Researcher: This site on cytidine deaminase mixes acidic and basic side chains with exposed backbone, so a binder has to satisfy opposite charges and polar groups at close quarters. Here are the target and the starting antibody Fv.

Target: MSMKPEVQAQLIRAARAVRRHAYAPYSRYPVGAALLTRSGKIYTGVNVENAAFPSGMCAERVAVFKAVSDGERAFEAIVVVTENGGAPCGACRQVLAEFGTDLEVVVADASGAVVLETTLAELLPASFGPQSLPGAEEA

Starting Fv: VH: QVQLVQSGAEVKKPGASVKVSCKAFGYTFTDYYMHWVRQAPGQGLEWVGWIIIKLDITRYAQKFQGRVTMTRDTSISTAYMELSRLRSDDTAVYYCARSDYDRGYGMDSWGQGTMVTVSS VL: DIQMTQSPSSVSASVGDRVTIACQASQYINGFLNWYQQRPGKAPQLLIYKASNLQSGVPSRFSGSGSGTDFTLTINSLQPEDFATYYCQQTYSSPRTFGGGTKLEIK

Computed backbone of the complex, before any changes:
Amino acid sequence: MSMKPEVQAQLIRAARAVRRHAYAPYSRYPVGAALLTRSGKIYTGVNVENAAFPSGMCAERVAVFKAVSDGERAFEAIVVVTENGGAPCGACRQVLAEFGTDLEVVVADASGAVVLETTLAELLPASFGPQSLPGAEEA
Amino acid sequence: QVQLVQSGAEVKKPGASVKVSCKAFGYTFTDYYMHWVRQAPGQGLEWVGWIIIKLDITRYAQKFQGRVTMTRDTSISTAYMELSRLRSDDTAVYYCARSDYDRGYGMDSWGQGTMVTVSS
Amino acid sequence: DIQMTQSPSSVSASVGDRVTIACQASQYINGFLNWYQQRPGKAPQLLIYKASNLQSGVPSRFSGSGSGTDFTLTINSLQPEDFATYYCQQTYSSPRTFGGGTKLEIK
């Protein structure tokens, strides 16, 4: 782990605090996320569900979209807080992987206890990537 | 006029430590990553690790984990690499190099290199 | 770790020739592929970043292409100053692995 304990604690606190704003009436599984960029900025996000589930948005992607909209593209760490320490879903892992796989990933439960410390590279299957997508052939 | 200036050559015995410095000129030191890359005589390039200058966050290649420490002093725009428990196969030129996400993390400026020779 | 396989390990060519150098990643790297030139006794210099972008000050006879896991550096109309060793490097994941190098020699 390369992230200093005080920075990790700061990200956990930010993700826990924002989590109360999650809109999760269907799953009842609120998720908070805190993304650290190379410039030292922290972007938070919560899941925003939809009755048409494909239209919902995970906390991690909200944080990423806010960061990118602010001109940040270098991501160093993300903390995800869930009730029981559930890991990021596959779609969220893929969105994060667009920017590189060095990203530290910390998952904590609702109390702030760390359940998982890893990297995005370790969370991604070796066979999964944009080369399997129609657009990859054109590049 | 970006420039990275490294400390001079070192001769060390096995088991010793070496600390190489890299002073940055001509750019905002805290806006960049600093990498350390080594090259044994007649060999290719090997990434040792990096430090995120602004955040003081480091990442090392696994083979150096536990033996390398990368630090920086932002008041004098200087990065450091310390390698401990030196072995003869640590003999190499050690380069510092900066990178930025706008260049795909490519190392667009390099120091002149510091030869570290480990011999009994 | 992502392994970078570079071929050929050496090539002999004449001034004016077109030379291509291949680099293959063991895993998907999303175009995070850079090329460096290293002249004897000198530090490497960045030529191409993010697969196909020419670094400032690099002559237009250098170009990069490729995607996924397969990448190519092309030197059109080889010049005397181009005789050097060339390295590819992936920057998608740590460690930031380099290819083994391609030594370009004058024929």
């Amino acid at each position: 782990m390369s992230m200093k304990p005080e920075v990790q604690a700061q990200l956990i606190r930010a993700a826990r605090a924002v989590r109360r704003h999650a809109y999760a009436p269907y799953s009842r599984y609120p998720v908070g996320a805190a993304l650290l960029t190379r410039s030292g900025k922290i972007y938070t996000g919560v899941n925003v569900e939809n009755a048409a589930f494909p239209s919902g948005m995970c906390a991690e992607r909200v944080a990423v979209f806010k960061a990118v909209s602010d001109g940040e593209r270098a991501f160093e760490a993300i903390v995800v807080v869930t009730e029981n320490g559930g890991a990021p879903c596959g779609a969220c892992r893929q969105v994060l992987a667009e920017f590189g796989t060095d990203l530290e990933v910390v998952v904590a439960d609702a109390s702030g206890a760390v359940v998982l410390e890893t990297t995005l590279a370790e969370l991604l299957p070796a066979s999964f990537g944009p080369q399997s997508l129609p657009g990859a052939e054109e590049a | 006029q970006v420039q990275l200036v490294q400390s001079g050559a070192e001769v060390k015995k096995p088991g010793a430590s070496v600390k190489v410095s890299c002073k940055a000129f001509g750019y905002t030191f805290t806006d960049y990553y600093m990498h350390w890359v080594r090259q044994a005589p007649g060999q290719g390039l090997e990434w040792v690790g990096w430090i995120i200058i602004k955040l003081d966050i480091t990442r090392y290649a696994q083979k150096f984990q536990g033996r390398v420490t990368m630090t920086r002093d932002t008041s004098i725009s200087t990065a450091y690499m310390e390698l401990s428990r030196l072995r003869s196969d640590d003999t190499a030129v050690y380069y510092c190099a900066r990178s930025d996400y706008d260049r795909g993390y490519g190392m667009d400026s390099w120091g002149q290199g510091t030869m570290v020779t480990v011999s009994s | 770790d992502i392994q970078m396989t570079q071929s050929p390990s050496s090539v002999s060519a004449s001034v004016g020739d077109r030379v291509t150098i291949a680099c293959q990643a063991s895993q998907y790297i999303n175009g995070f592929l850079n090329w460096y030139q290293q002249r004897p006794g000198k530090a490497p210099q960045l030529l191409i970043y993010k697969a196909s972008n020419l670094q400032s000050g690099v002559p237009s006879r250098f170009s990069g292409s490729g995607s996924g896991t397969d990448f190519t550096l092309t030197i059109n109309s080889l010049q005397p100053e181009d005789f050097a060793t060339y390295y590819c490097q992936q920057t998608y994941s740590s460690p930031r692995t380099f290819g083994g190098g391609t030594k370009l020699e004058i024929k």

Modeller: The structures and binding effects are all computed rather than measured, and they may be mistaken. Numbering runs sequentially along each chain. Binder residues carry VH or VL, and all others are the target's. Each candidate is compared with the parent, the best design so far.

Researcher: Would VH T58Q, in CDR-H2, be expected to strengthen the grip on the target?

Modeller: Yes, predicted binding strengthens, and this candidate becomes the parent. VH T58 makes a backbone hydrogen bond to S2, whereas glutamine has no lasting contact. Elsewhere, VH W50 and VH I52 settle against R38 and VH I57 against E76, while VH D31 lets go of R38 and VH Y33 of E76. Any benefit seems indirect, perhaps from this repacking.

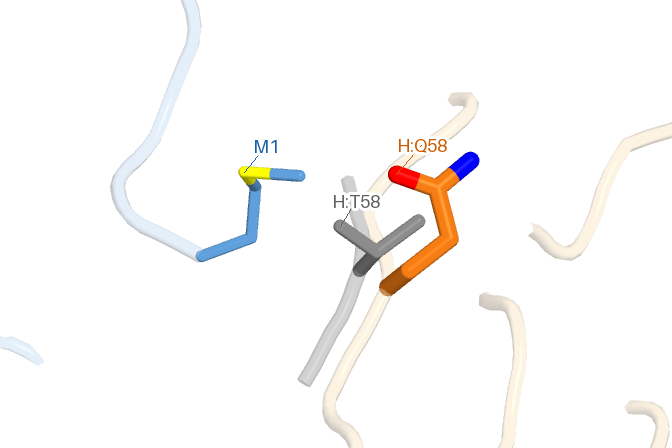
VH T58Q near target M1, with the old side chain gray, the new one orange and the target blue. These views use one predicted model apiece and draw its polar contacts as dashes; the description keeps to bonds found in a majority of the models.

Researcher: How do you classify the predicted effect of VH R59K/VL N30K on binding: increased, decreased or unchanged?

Modeller: Sharply decreased. In the parent, VH R59 forms a salt bridge with E76 and rests on D102, while VL N30 in CDR-L1 hydrogen-bonds to the E98 backbone. The candidate has no reliable placement, and neither lysine can be blamed separately.

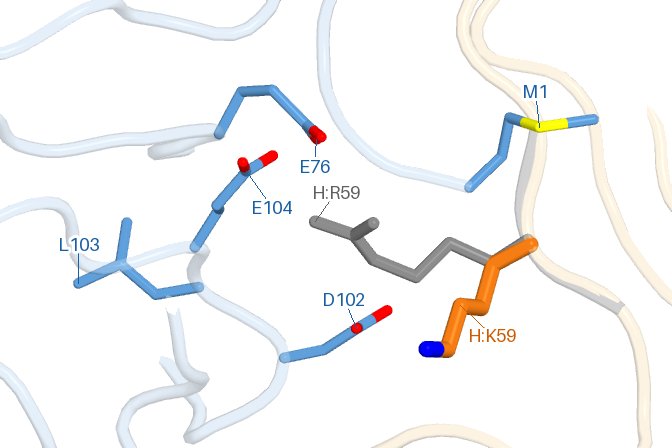
VH R59K overlaid on the parent's pose, near target E76, D102 and E104.

Researcher: Is VH Y101E/VL Y92R modelled as a stronger binder than the parent, or a weaker one?

Modeller: A weaker one. VH Y101 in CDR-H3 lies against R73 and A74, and glutamate keeps only A74. VL Y92 in CDR-L3 covers A97, G100 and T101 and hydrogen-bonds to the A97 backbone; arginine retains only the packing and backbone pairing with T101. Losing aromatic surface at either position could explain it.

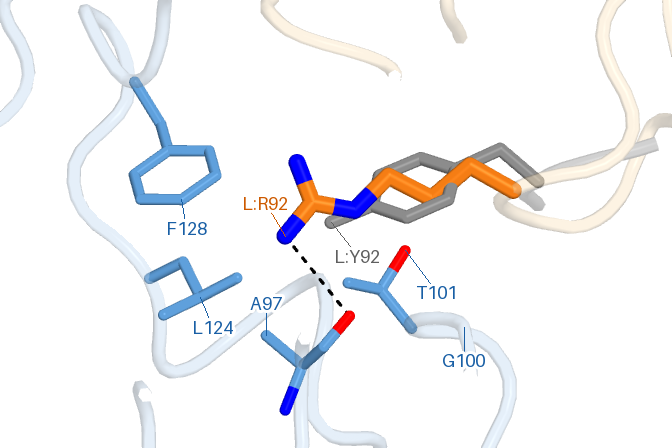
VL Y92R beside target A97, G100 and T101.

Researcher: Does VH R59K/VL Y92F weaken the predicted interaction?

Modeller: Yes, greatly. The lysine keeps the E76 salt bridge and adds one to E104. Phenylalanine preserves the ring's packing but lacks the hydroxyl, and the bond to the A97 backbone disappears. That loss is a plausible cause, though this pair cannot isolate it.

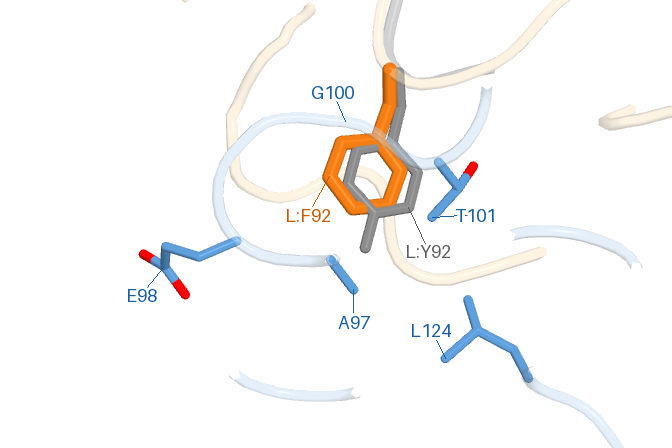
VL Y92F with target A97, E98, G100 and T101.

Researcher: Would VH L55G/VL Y28I tighten the modelled grip?

Modeller: No, it is predicted to be much weaker. VH L55 in CDR-H2 leans on R38 and E76, and VL Y28 in CDR-L1 on G129 and P130. Glycine removes a side chain and loosens the backbone, while isoleucine replaces a flat ring. Either might matter, but there is no trustworthy pose to inspect.

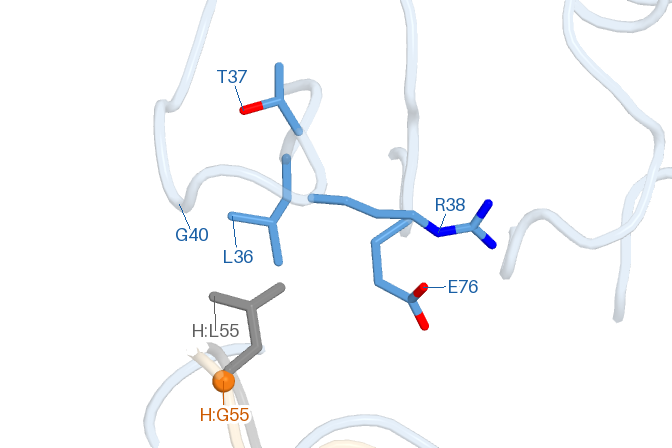
VH L55G overlaid on the parent's pose, near target L36, R38 and E76.

Researcher: Classify computed binding with VH Y105S, in CDR-H3: increased, decreased or unchanged?

Modeller: Decreased, by a wide margin. The tyrosine hydrogen-bonds to R38, and with serine no dependable complex emerges. Serine also has a hydroxyl, but probably cannot deliver it across the distance the ring spans.

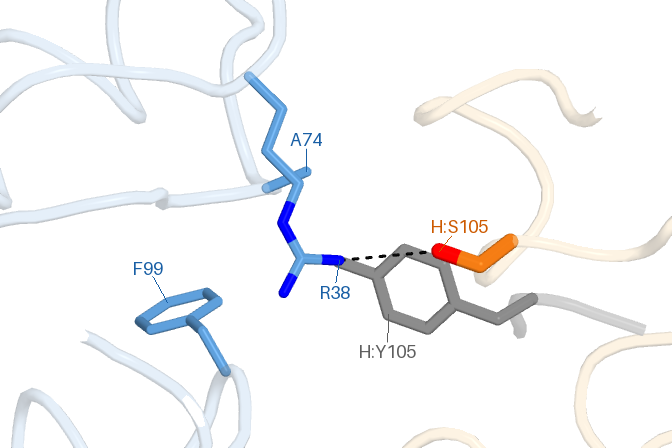
VH Y105S with target R38, A74 and F99.

Researcher: Which better describes VL Y92T in the predictions, stronger or weaker than the parent?

Modeller: Far weaker, and its docking is uncertain. Threonine is short and branched, so it is unlikely to reproduce the way tyrosine covers G100 and T101 while reaching the A97 backbone.

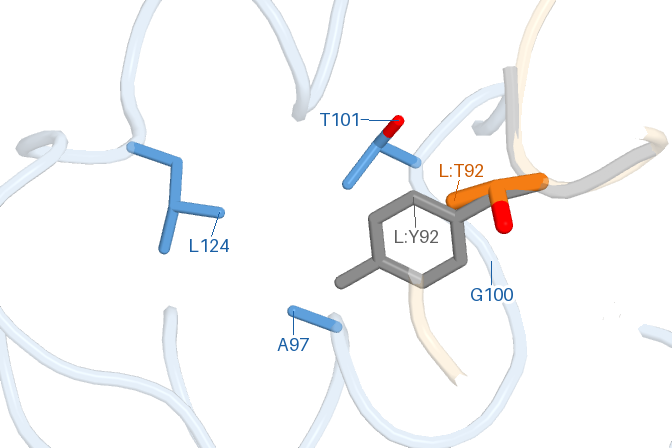
VL Y92T overlaid on the parent's pose, beside target A97, G100 and T101.

Researcher: Is VL Y92R/VL S94E expected to weaken the interaction?

Modeller: Yes, severely. Here arginine keeps the bond to A97 but loses the packing against A97 and G100. VL S94 in CDR-L3 hydrogen-bonds to D102, and glutamate instead puts a negative charge beside that carboxylate. VL S93 also loses its bond to T101. Repulsion may compound the loss of the ring.

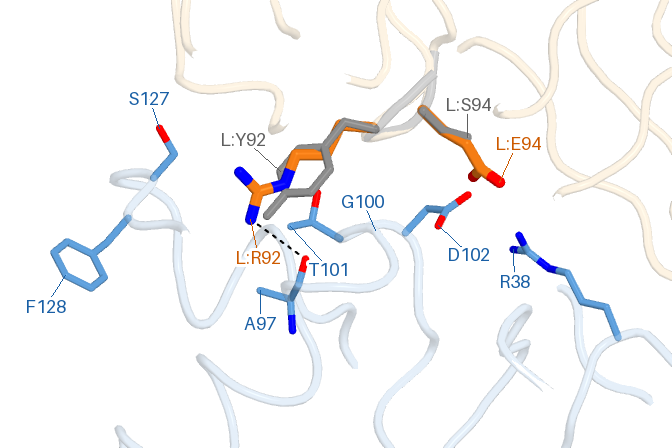
VL Y92R/VL S94E with target A97, G100, T101 and D102.

Researcher: Would VH I52R, in CDR-H2, strengthen the predicted hold?

Modeller: No, it weakens it drastically, leaving no credible pose. Isoleucine sits against both R38 and E76. Arginine could in principle pair with E76, but it would also bring extra length and positive charge next to R38, which may be the difficulty.

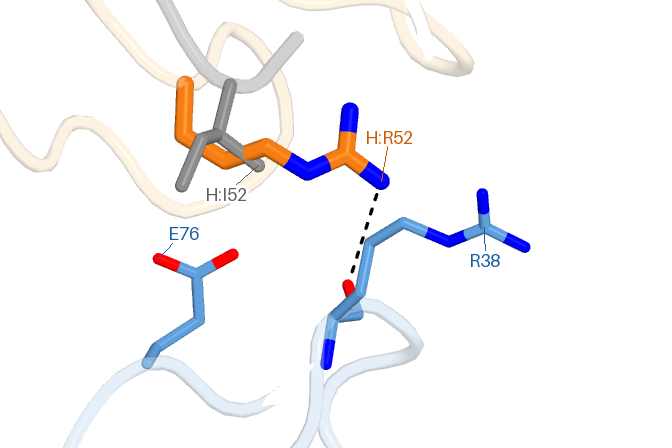
VH I52R beside target R38 and E76.

Researcher: With VL Y92F alone, is modelled binding increased, decreased or unchanged?

Modeller: Greatly decreased. The ring still meets G100 and T101, and the backbone pairing with T101 survives, but both the hydrogen bond and the packing with A97 go. Only the hydroxyl is removed, which suggests that it anchors the ring. This swap could also suffice to explain the earlier result with VH R59K/VL Y92F.

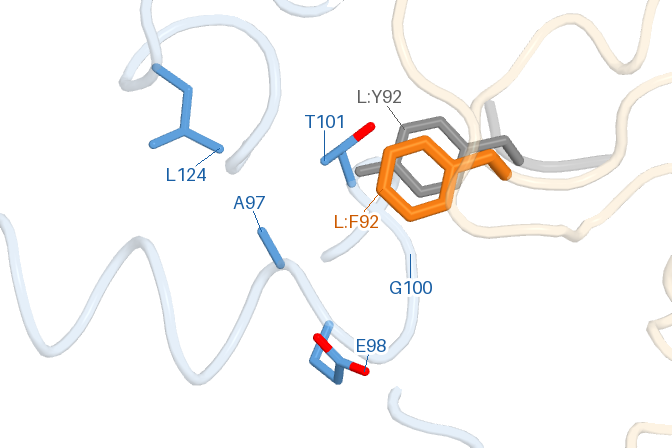
VL Y92F near target A97, G100 and T101.

Researcher: Does VH L55G/VH Q58M come out as a stronger predicted binder or a weaker one?

Modeller: A much weaker one, with no settled pose. VH Q58 has no stable contact to lose, whereas VH L55 touches R38 and E76. Both candidates containing this glycine fare badly, which casts suspicion on it, although it never appears alone.

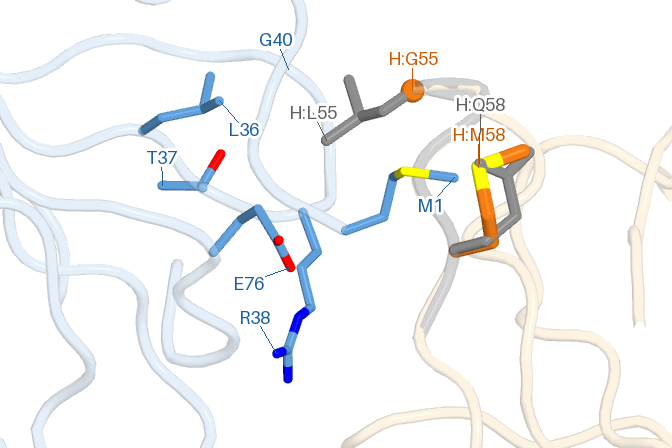
VH L55G/VH Q58M overlaid on the parent's pose, near target M1, L36, R38 and E76.

Researcher: Does VH R59S, in CDR-H2, weaken the computed interaction?

Modeller: Yes, substantially, and the binder cannot be placed with confidence. Serine would relieve the arginine's closeness to the positive R38, but is probably too short to reach E76 or D102. The salt bridge and packing appear to outweigh that repulsion.

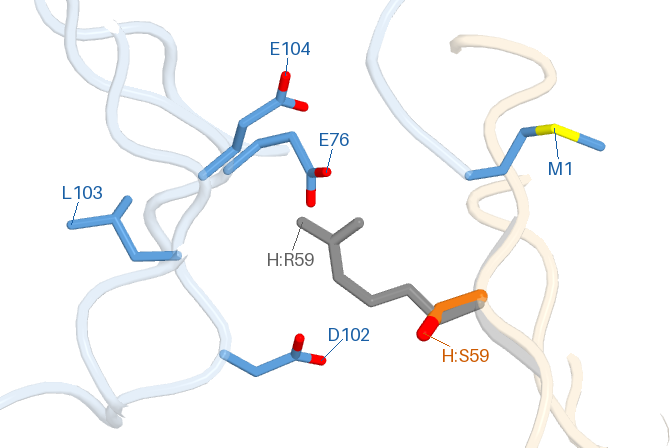
VH R59S overlaid on the parent's pose, near target E76, D102 and E104.

Researcher: Would VH Y105N/VL K50R be expected to improve the grip?

Modeller: No, predicted binding falls steeply, and no convincing pose remains. VL K50 in CDR-L2 has no persistent target contact, while VH Y105 bonds to R38. Asparagine may fall short much as serine seems to, but a contribution from the VL swap cannot be excluded.

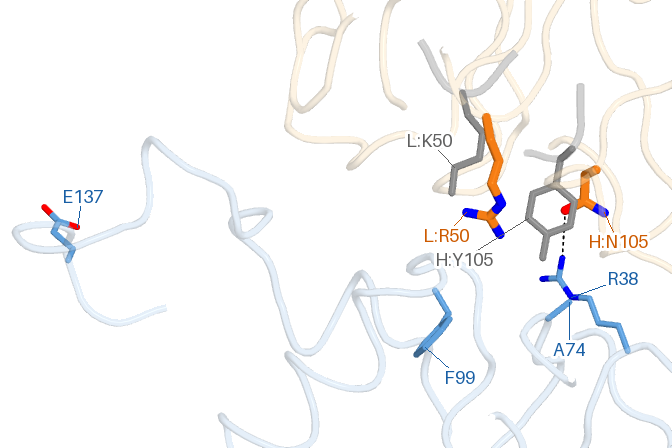
VH Y105N/VL K50R with target R38, A74, F99 and E137.

Researcher: Classify VH Y33I/VL R96W: is predicted binding increased, decreased or unchanged?

Modeller: Decreased. VH Y33 in CDR-H1 rests against R38, and isoleucine makes no regular contact. In CDR-L3, tryptophan touches and hydrogen-bonds to D102 but gives up the salt bridge of VL R96. VH L55 also slips off E76. The cost could lie in the lost packing, the lost charge pair or both.

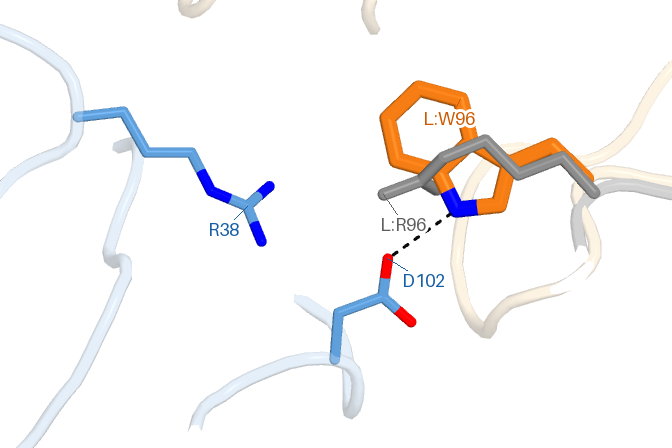
VL R96W beside target R38 and D102.

Researcher: Is VL S94K better described as a stronger or a weaker modelled binder?

Modeller: A far weaker one. Where serine hydrogen-bonds to D102, lysine forms a salt bridge with it and bonds to its backbone. VH D31 and VH Y33 regain contacts, while VH W50 leaves R38 and VH L55 and VH I57 leave E76. These mixed changes do not explain so large a drop.

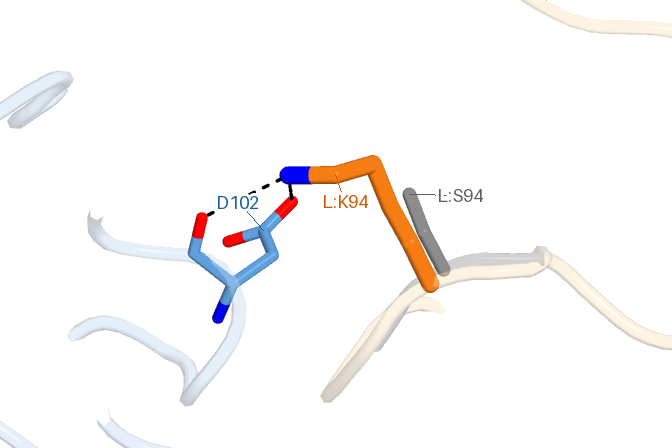
VL S94K beside target D102.

Researcher: Does VH I57L/VL R96K weaken the predicted interaction?

Modeller: No, it is predicted to tighten, and both swaps join VH T58Q in the parent. In CDR-H2, leucine gives up isoleucine's contact with E76 and only grazes M1, S2 and M3. The lysine keeps the D102 salt bridge without arginine's close approach to R38.

VH T30 and VH D31 gain backbone hydrogen bonds to R38, and VH Y33 bonds to E76. R38 also parts from VH W50, VH I52 and the like charge of VH R59. A more comfortable setting for R38 may explain the gain, but neither swap earns the credit alone.

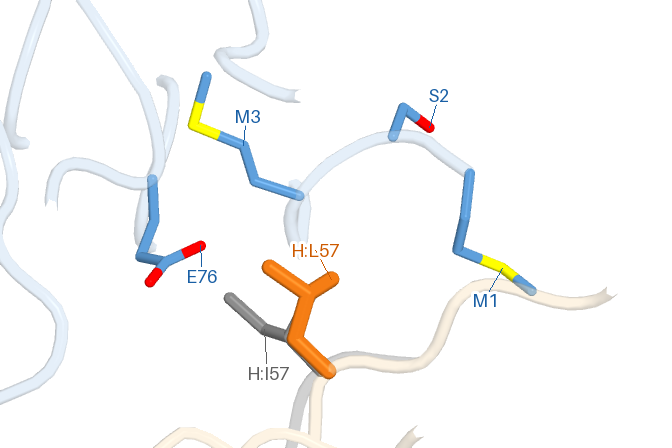
VH I57L with target M1, S2, M3 and E76.

Researcher: Would VH D56Q/VL N30H strengthen the computed grip?

Modeller: No, it weakens it greatly, and the pose shifts. VH D56 in CDR-H2 holds K4 through a salt bridge, packing and a backbone hydrogen bond, whereas neutral glutamine hardly reaches it. Histidine only brushes E98, losing the asparagine's bond to that backbone. Either loss could unsettle the complex.

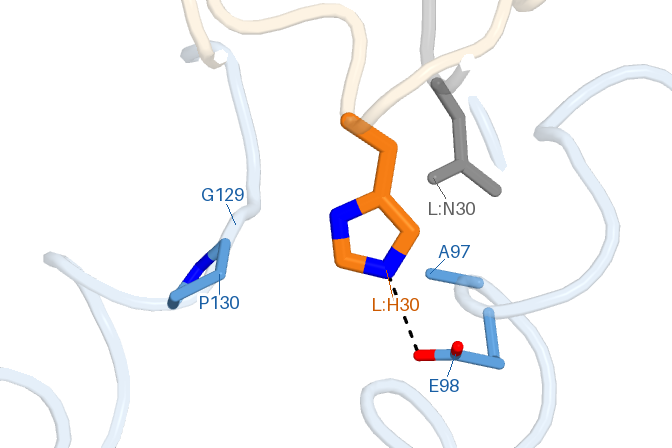
VL N30H near target A97, E98, G129 and P130.

Researcher: Which design is best overall?

Modeller: The one carrying VH T58Q/VH I57L/VL R96K. It is predicted to bind far better than the start, with moderate confidence in its interface.

Final Fv: VH: QVQLVQSGAEVKKPGASVKVSCKAFGYTFTDYYMHWVRQAPGQGLEWVGWIIIKLDLQRYAQKFQGRVTMTRDTSISTAYMELSRLRSDDTAVYYCARSDYDRGYGMDSWGQGTMVTVSS VL: DIQMTQSPSSVSASVGDRVTIACQASQYINGFLNWYQQRPGKAPQLLIYKASNLQSGVPSRFSGSGSGTDFTLTINSLQPEDFATYYCQQTYSSPKTFGGGTKLEIK

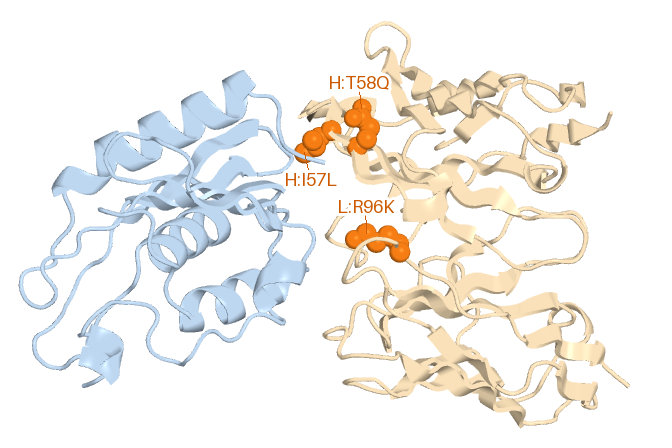
The final complex, with the target pale blue, the binder pale orange and VH T58Q/VH I57L/VL R96K as orange spheres.

Researcher: What does this target want from a binder?

Modeller: Along A97 to T101, the predictions favor tyrosine at VL 92, supplying both ring and hydroxyl, with VL N30 bonding to the E98 backbone and VL F32 against F99. At D102 they favor a small hydrogen-bonding serine at VL 94, a long arginine at VH 59 and a positive side chain at VL 96, which is lysine in the best design.

Around R38 and E76 they favor uncharged packing from VH I52, and keeping VH Y105, although its bond to R38 is not among the final contacts. Support for VH Y33, VH L55, VH L57, VL N30, VL K96 and the acidic VH D56 opposite K4 comes only from paired swaps. Glutamine at VH 58 appears to help indirectly.

The predictions disfavor trimming VH R59, VH Y105 or VL Y92, and adding positive bulk beside R38. They also argue against a long charged residue at VL 94, even one that makes a salt bridge.